# A nanobody against a bacterial DUF1905 domain-containing protein

The starting nanobody meets its target, a bacterial DUF1905 domain-containing protein, with all three CDR loops. All structures and binding effects described here are computed, not measured.

Target: MYEVSFSSALFTYPGKGGWTFATVPERFAPSTVGAWGRVSVTATVNGATWETSVWRERSGRTLLPVPRKIRGSLGNGDEVDVVLRFKHL

Starting nanobody: QVQLVESGGGLVQPGGRLRLSCAASGFDDDLNGMQWYRQSPGTERELVAAIALFNGRTDYGDSVKGRFTISRDNAKTTVYLEMNSLKPEDTATYYCSAAYGSKEYWGRGTQVTVSS

Predicted structure:
């Protein structure tokens, strides 16, 4: 298991759903991803910790979904501090 | 309590079509993707189609590409699988799955049988 930390600006994916993400810098993104680009993580955003996954897009960008229960009123354009713990080396 | 309910399976003749539905309930905005898998006796479960709920990106297994279409209704948290030009090889139990948080949740499956 290993841990990375970074700051990222939240963005809301275009469209109806309002899904909000933090981009994982490429240097910290996992080199190997699971089925259809998904890797489980323990994430901490601004001190709130939960279990989720990062998602690799076909473009190569790796996204951390940050649900409303974690981000509260924070949204598109807001900076957050992120810690990710991956179970596999 | 999260739940996935598949419907729409049945018996159909070759060349026919079916529409499967998967209704998801009890999930929040940590639900990011939904998929259809299928399995025939004696085989491994294989991906049929997947959709990312946040952007609508789709992926298909090679054997169904061009014949099957996955779509979503995010207002109802439901995905559909339109299956056209069905072949006997498409006979399987079809399972809906949901990528929710760090886990994958599975429905009970719905049987599709393509036979003359």
């Amino acid at each position: 298991m290993y841990e990375v930390s970074f700051s990222s600006a939240l963005f809301t994916y275009p469209g109806k759903g309002g899904w909000t993400f933090a981009t994982v810098p490429e240097r910290f993104a996992p080199s190997t991803v699971g089925a259809w680009g998904r890797v489980s993580v323990t994430a901490t955003v601004n001190g709130a910790t939960w279990e989720t996954s990062v998602w690799r897009e076909r473009s190569g960008r790796t996204l951390l979904p940050v649900p409303r229960k974690i981000r509260g009123s924070l949204g598109n354009g807001d900076e957050v501090d992120v810690v990710l713990r991956f179970k596999h080396l | 309590q999260v739940q996935l309910v598949e419907s729409g399976g049945g018996l159909v003749q070759p060349g026919g079509r079916l529409r499967l539905s998967c209704a998801a309930s009890g999930f929040d905005d940590d639900l990011n993707g939904m998929q259809w898998y299928r399995q025939s006796p004696g085989t491994e479960r294989e991906l049929v189609a997947a959709i990312a709920l946040f952007n609508g990106r789709t992926d298909y297994g090679d054997s169904v590409k061009g014949r099957f279409t996955i779509s979503r209704d995010n207002a109802k948290t439901t995905v559909y699988l339109e299956m056209n030009s069905l072949k006997p090889e498409d006979t399987a139990t079809y399972y809906c799955s949901a990528a929710y948080g760090s886990k994958e949740y599975w429905g009970r499956g719905t049987q599709v049988t393509v036979s003359s």

Numbering is sequential along each chain. In CDR1, D28 forms a salt bridge with target K69, while D29 and D30 rest against target P67. CDR2 covers the target aromatics Y13, W19, F21 and W36, and CDR3 lies against the target strands bearing R38 and S53. Each step modifies the incumbent, the best design so far.

## Y100→D

Substituting Y100→D in CDR3 gives a poorer predicted binder. The tyrosine only grazes target R38 and K69, and an acid might seem to suit these basic neighbours, yet the variant cannot be placed reliably. The ring may instead help to shape its own loop.

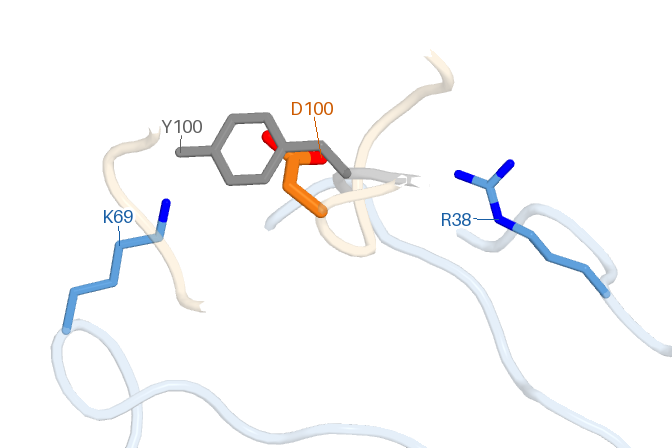
Y100→D overlaid on the earlier pose near target R38 and K69, with the old side chain gray, the new one orange and target residues blue. Throughout, dashed lines are the polar contacts of just the one model drawn; the text counts only contacts that most of the models share.

## F54→W

In CDR2, F54→W is expected to enhance affinity, and it enters the incumbent. Phenylalanine lies against target Y13, W19 and F21. Tryptophan keeps these partners and also reaches target W55, suggesting that the larger ring covers this aromatic patch more fully.

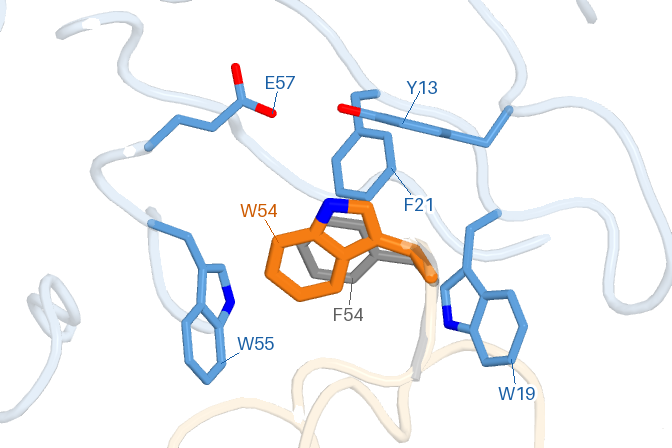
F54→W among target Y13, W19, F21 and W55.

## N32→T and N55→M

The predicted effect of N32→T in CDR1 with N55→M in CDR2 is negative. Threonine preserves the packing against target W55 and P65 and adds a hydrogen bond to that tryptophan. Methionine, like the asparagine it replaces, leans on target Y13. These contacts do not explain the decline, and neither substitution can be singled out.

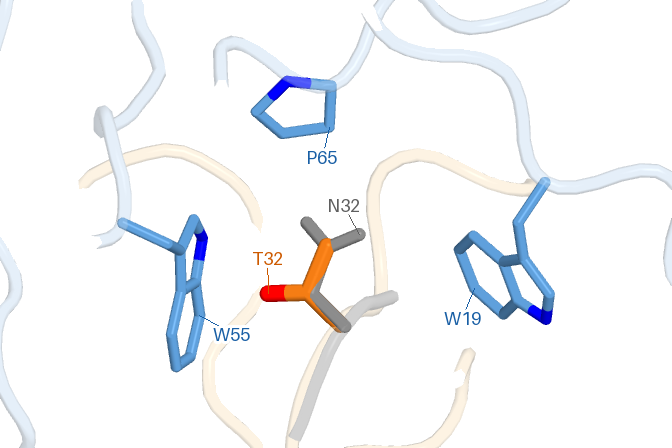
N32→T beside target W19, W55 and P65.

## D28→Y and L53→I

With D28→Y in CDR1 and L53→I in CDR2, predicted affinity is far lower. No dependable binding mode emerges. Tyrosine lacks the charge that pairs D28 with target K69, while isoleucine reshapes a side chain that rests on target W19. Either change could be responsible.

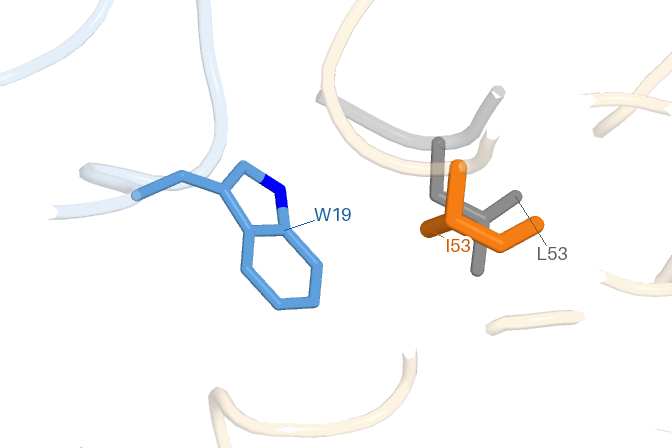
L53→I next to target W19.

## S102→P

The CDR3 substitution S102→P is far inferior by the score. Serine fits against target E51 and T52, whereas the proline variant has no well-defined placement. The flanking binder residues, G101 and K103, hydrogen-bond to the target through their backbones, an arrangement that a rigid proline could distort.

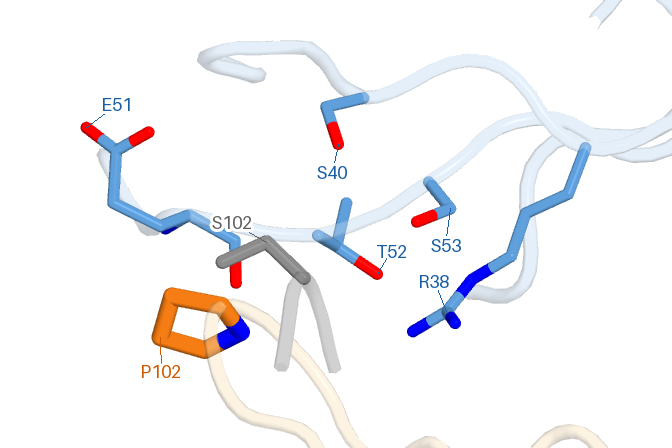
S102→P overlaid on the earlier pose, near target R38, E51, T52 and S53.

## L31→Y

L31→Y, in CDR1, is expected to reduce affinity sharply. Leucine engages target W19 through a backbone hydrogen bond, which tyrosine could in principle retain, but the modelled complex becomes uncertain. The contacts offer no direct explanation; perhaps the loop cannot accommodate the ring.

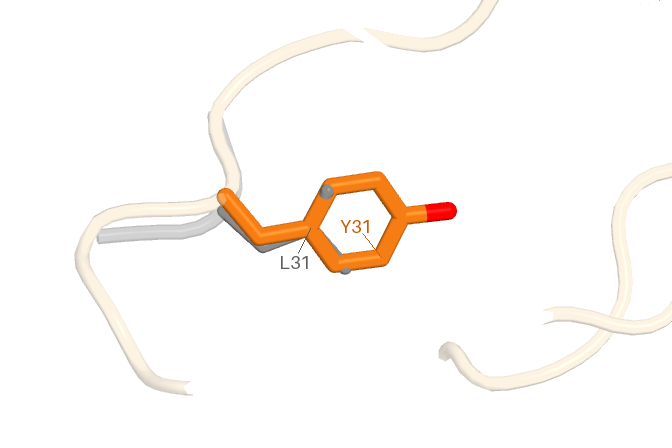
L31→Y, with no target residue near enough to be drawn.

## D29→L

D29→L in CDR1 yields a much poorer predicted binder. In the incumbent, the aspartate touches target P67, hydrogen-bonds to the backbone of target R68 and forms a salt bridge with target R71. Leucine can supply neither polar interaction, which probably explains why the variant finds no convincing orientation.

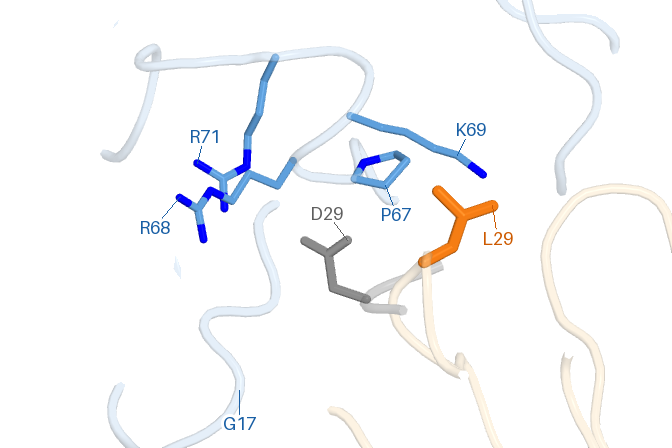
D29→L overlaid on the earlier pose, beside target P67, R68, K69 and R71.

## I51→V and W54→L

Combining I51→V and W54→L in CDR2 has a strongly negative predicted effect. I51 only brushes target W36, whereas W54 spreads across the aromatic patch, and with both shortened the binder's position is unresolved. Loss of the ring is the likelier cause, although this step does not separate the two.

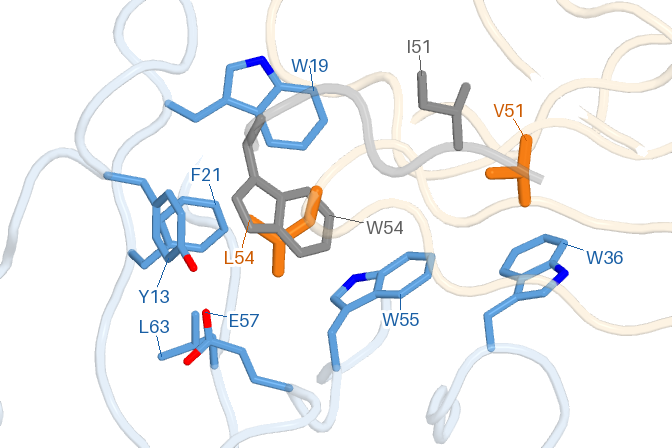
W54→L and I51→V with target Y13, W19, F21, W36 and W55.

## D28→Q

Predicted affinity is much lower with D28→Q in CDR1. Glutamine is polar but neutral, so it cannot sustain the salt bridge to target K69, and the model settles on no reliable complex. Together with the earlier tyrosine variant, this points to a need for negative charge here.

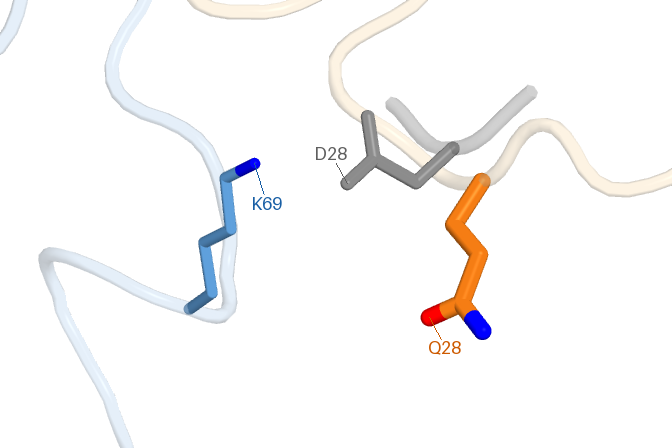
D28→Q beside target K69.

## K103→R

K103→R in CDR3 leaves predicted affinity essentially unchanged, and the incumbent keeps lysine. Both residues hydrogen-bond to target R38 through the backbone, which plausibly makes the two basic side chains interchangeable. A contact gained between framework N74 and target W19 brings no evident benefit.

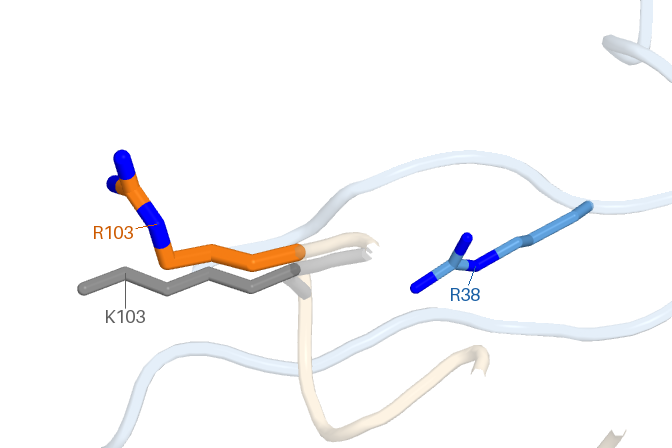
K103→R next to target R38.

## D30→E and N32→L

The CDR1 pair D30→E and N32→L is superior by the score and is carried forward. The longer acid keeps the hydrogen bond to target T52 and the packing against target P67, and now also hydrogen-bonds to target W50. Leucine retains target W55 and P65 as partners and adds target W19 and F21, a nonpolar setting that should suit it better than an amide. This step alone cannot divide the credit.

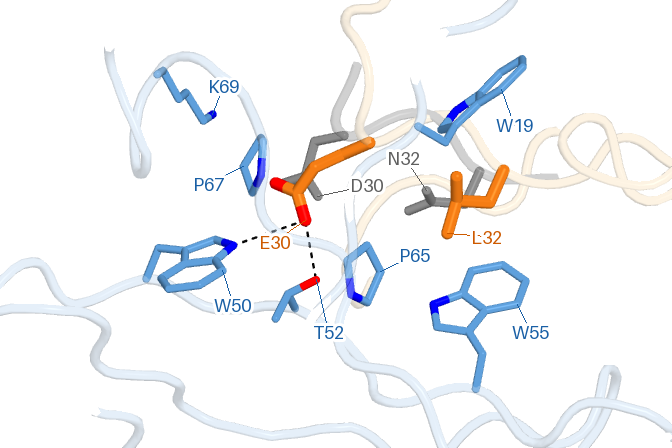
D30→E and N32→L with target W19, W50, T52, W55, P65 and P67.

## Y100→D and S102→P

Together, the CDR3 substitutions Y100→D and S102→P make a far poorer predicted binder. Position 100 loses its faint contact with target R38, and proline merely skims target W50 and E51 where serine rested on target T52. Binder E30 gains a salt bridge to target R71, but the hydrogen bonds from D29 to target R68 and from E30 to target T52 disappear, as does the pairing of D59 with target R58. The disturbance appears to spread well beyond CDR3.

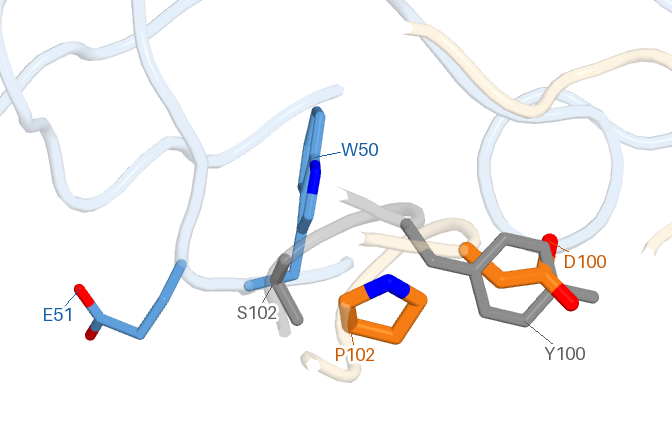
S102→P and Y100→D with target W50 and E51, the old binder overlaid on the new pose.

## E30→D and W54→F

The reversions E30→D and W54→F are about neutral by the score, so the incumbent stands. Aspartate gives up the hydrogen bond to target W50, while phenylalanine here reaches the same aromatics as tryptophan. Among other shifts, L32 loses contact with target W19 and E104 pairs with target R38. This variant differs from the start only by N32→L, which suggests that the leucine can deliver much of the predicted gain so far.

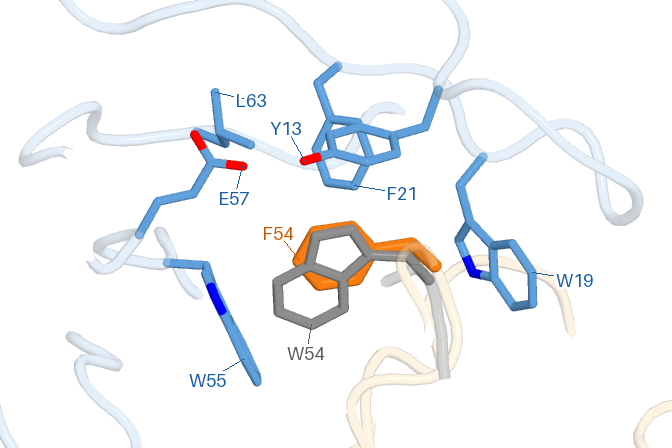
W54→F among target Y13, W19, F21 and W55.

## E104→Q

E104→Q in CDR3 has no appreciable predicted effect and is not retained. In the incumbent, glutamate makes only marginal contact with target R38; glutamine hydrogen-bonds to it. The salt bridge here comes and goes between designs, so the charge seems dispensable.

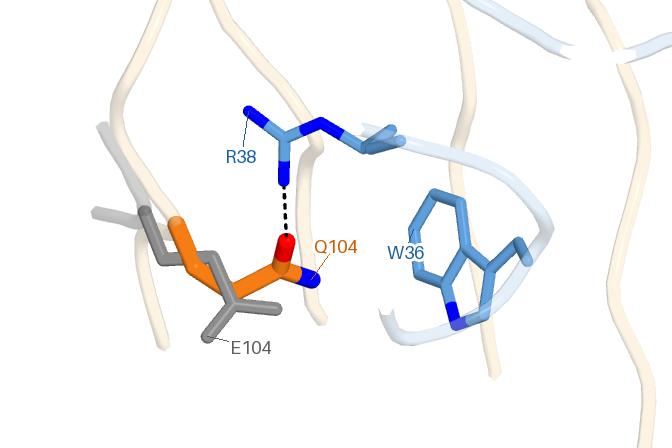
E104→Q near target W36 and R38.

## A52→L

A52→L in CDR2 produces a better predicted binder, which becomes the incumbent. Alanine contacts target W36, whereas leucine spans target W36 and W55, probably filling nonpolar space between the rings. Nearby, target R38 regains its salt bridge with binder E104 and loses its packing with binder A99.

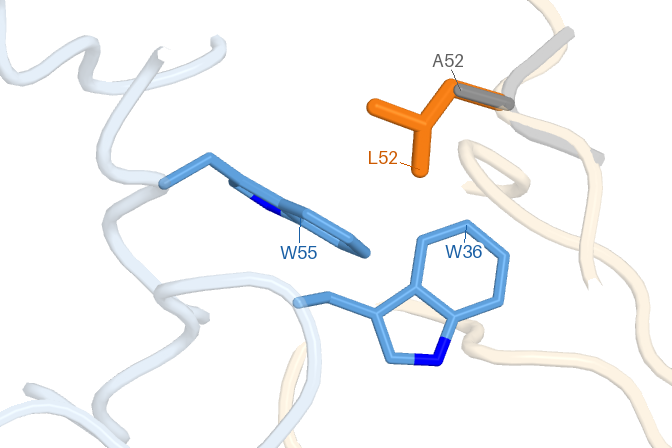
A52→L beside target W36 and W55.

## S102→L

S102→L in CDR3 is expected to reduce affinity greatly. Leucine meets target E51 and T52 just as serine does, but CDR1 suffers: D28, E30 and L32 lose their links to target K69, W50 and W19, respectively, although D29 gains a salt bridge to target R71. The extra bulk may nudge the binder out of its seat.

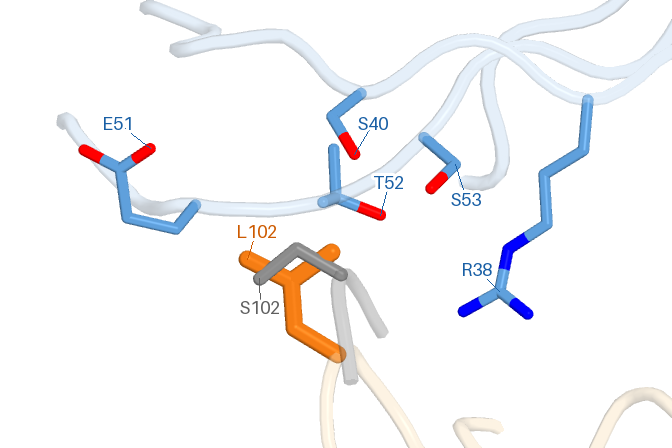
S102→L near target R38, E51, T52 and S53.

## W54→V

Predicted affinity is lower with W54→V in CDR2, and tryptophan stays. Valine touches the same target aromatics, but L31 loses its backbone hydrogen bond to target W19, and L32 parts from target W19 and F21. New contacts, including a hydrogen bond from N55 to target Y13, do not compensate. A ring at position 54 may help to keep CDR1 aligned on the patch.

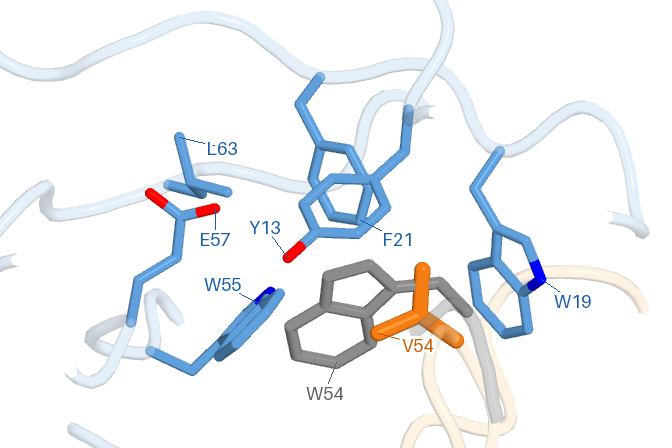
W54→V among target Y13, W19, F21 and W55.

## The resulting design

The best design carries D30→E, N32→L, A52→L and F54→W. It is a far better predicted binder than the start, and its interface is modelled with confidence.

Final nanobody: QVQLVESGGGLVQPGGRLRLSCAASGFDDELLGMQWYRQSPGTERELVAAILLWNGRTDYGDSVKGRFTISRDNAKTTVYLEMNSLKPEDTATYYCSAAYGSKEYWGRGTQVTVSS

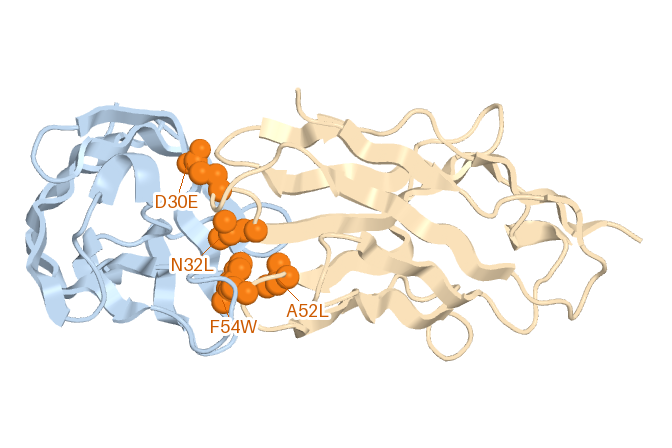
The final complex, with the target pale blue, the binder pale orange and side chains that differ from the start as orange spheres.

## What this target wants from a binder

The predictions favor nonpolar coverage of the target's aromatic surface: leucine at binder position 32 against target W19, F21, W55 and P65, leucine at 52 across target W36 and W55, and an aromatic ring at 54. Tryptophan is preferred there in the starting background, although phenylalanine with D30 does about as well as tryptophan with E30 once L32 is present.

They also favor an acidic CDR1, with D28 facing target K69, D29 at the backbone of target R68, and an acid at 30 bonding to target T52. CDR3 holds target R38 and S53 largely through its backbone, and it tolerates conservative changes at 103 and 104.

The substitutions to avoid, by these predictions, are those that neutralize D28 or D29, put an aliphatic side chain at 54, or replace the small S102 with something rigid or bulky. L31 and Y100 are also best kept: their side chains make little contact with the target, yet the replacement tried at each lowers predicted affinity.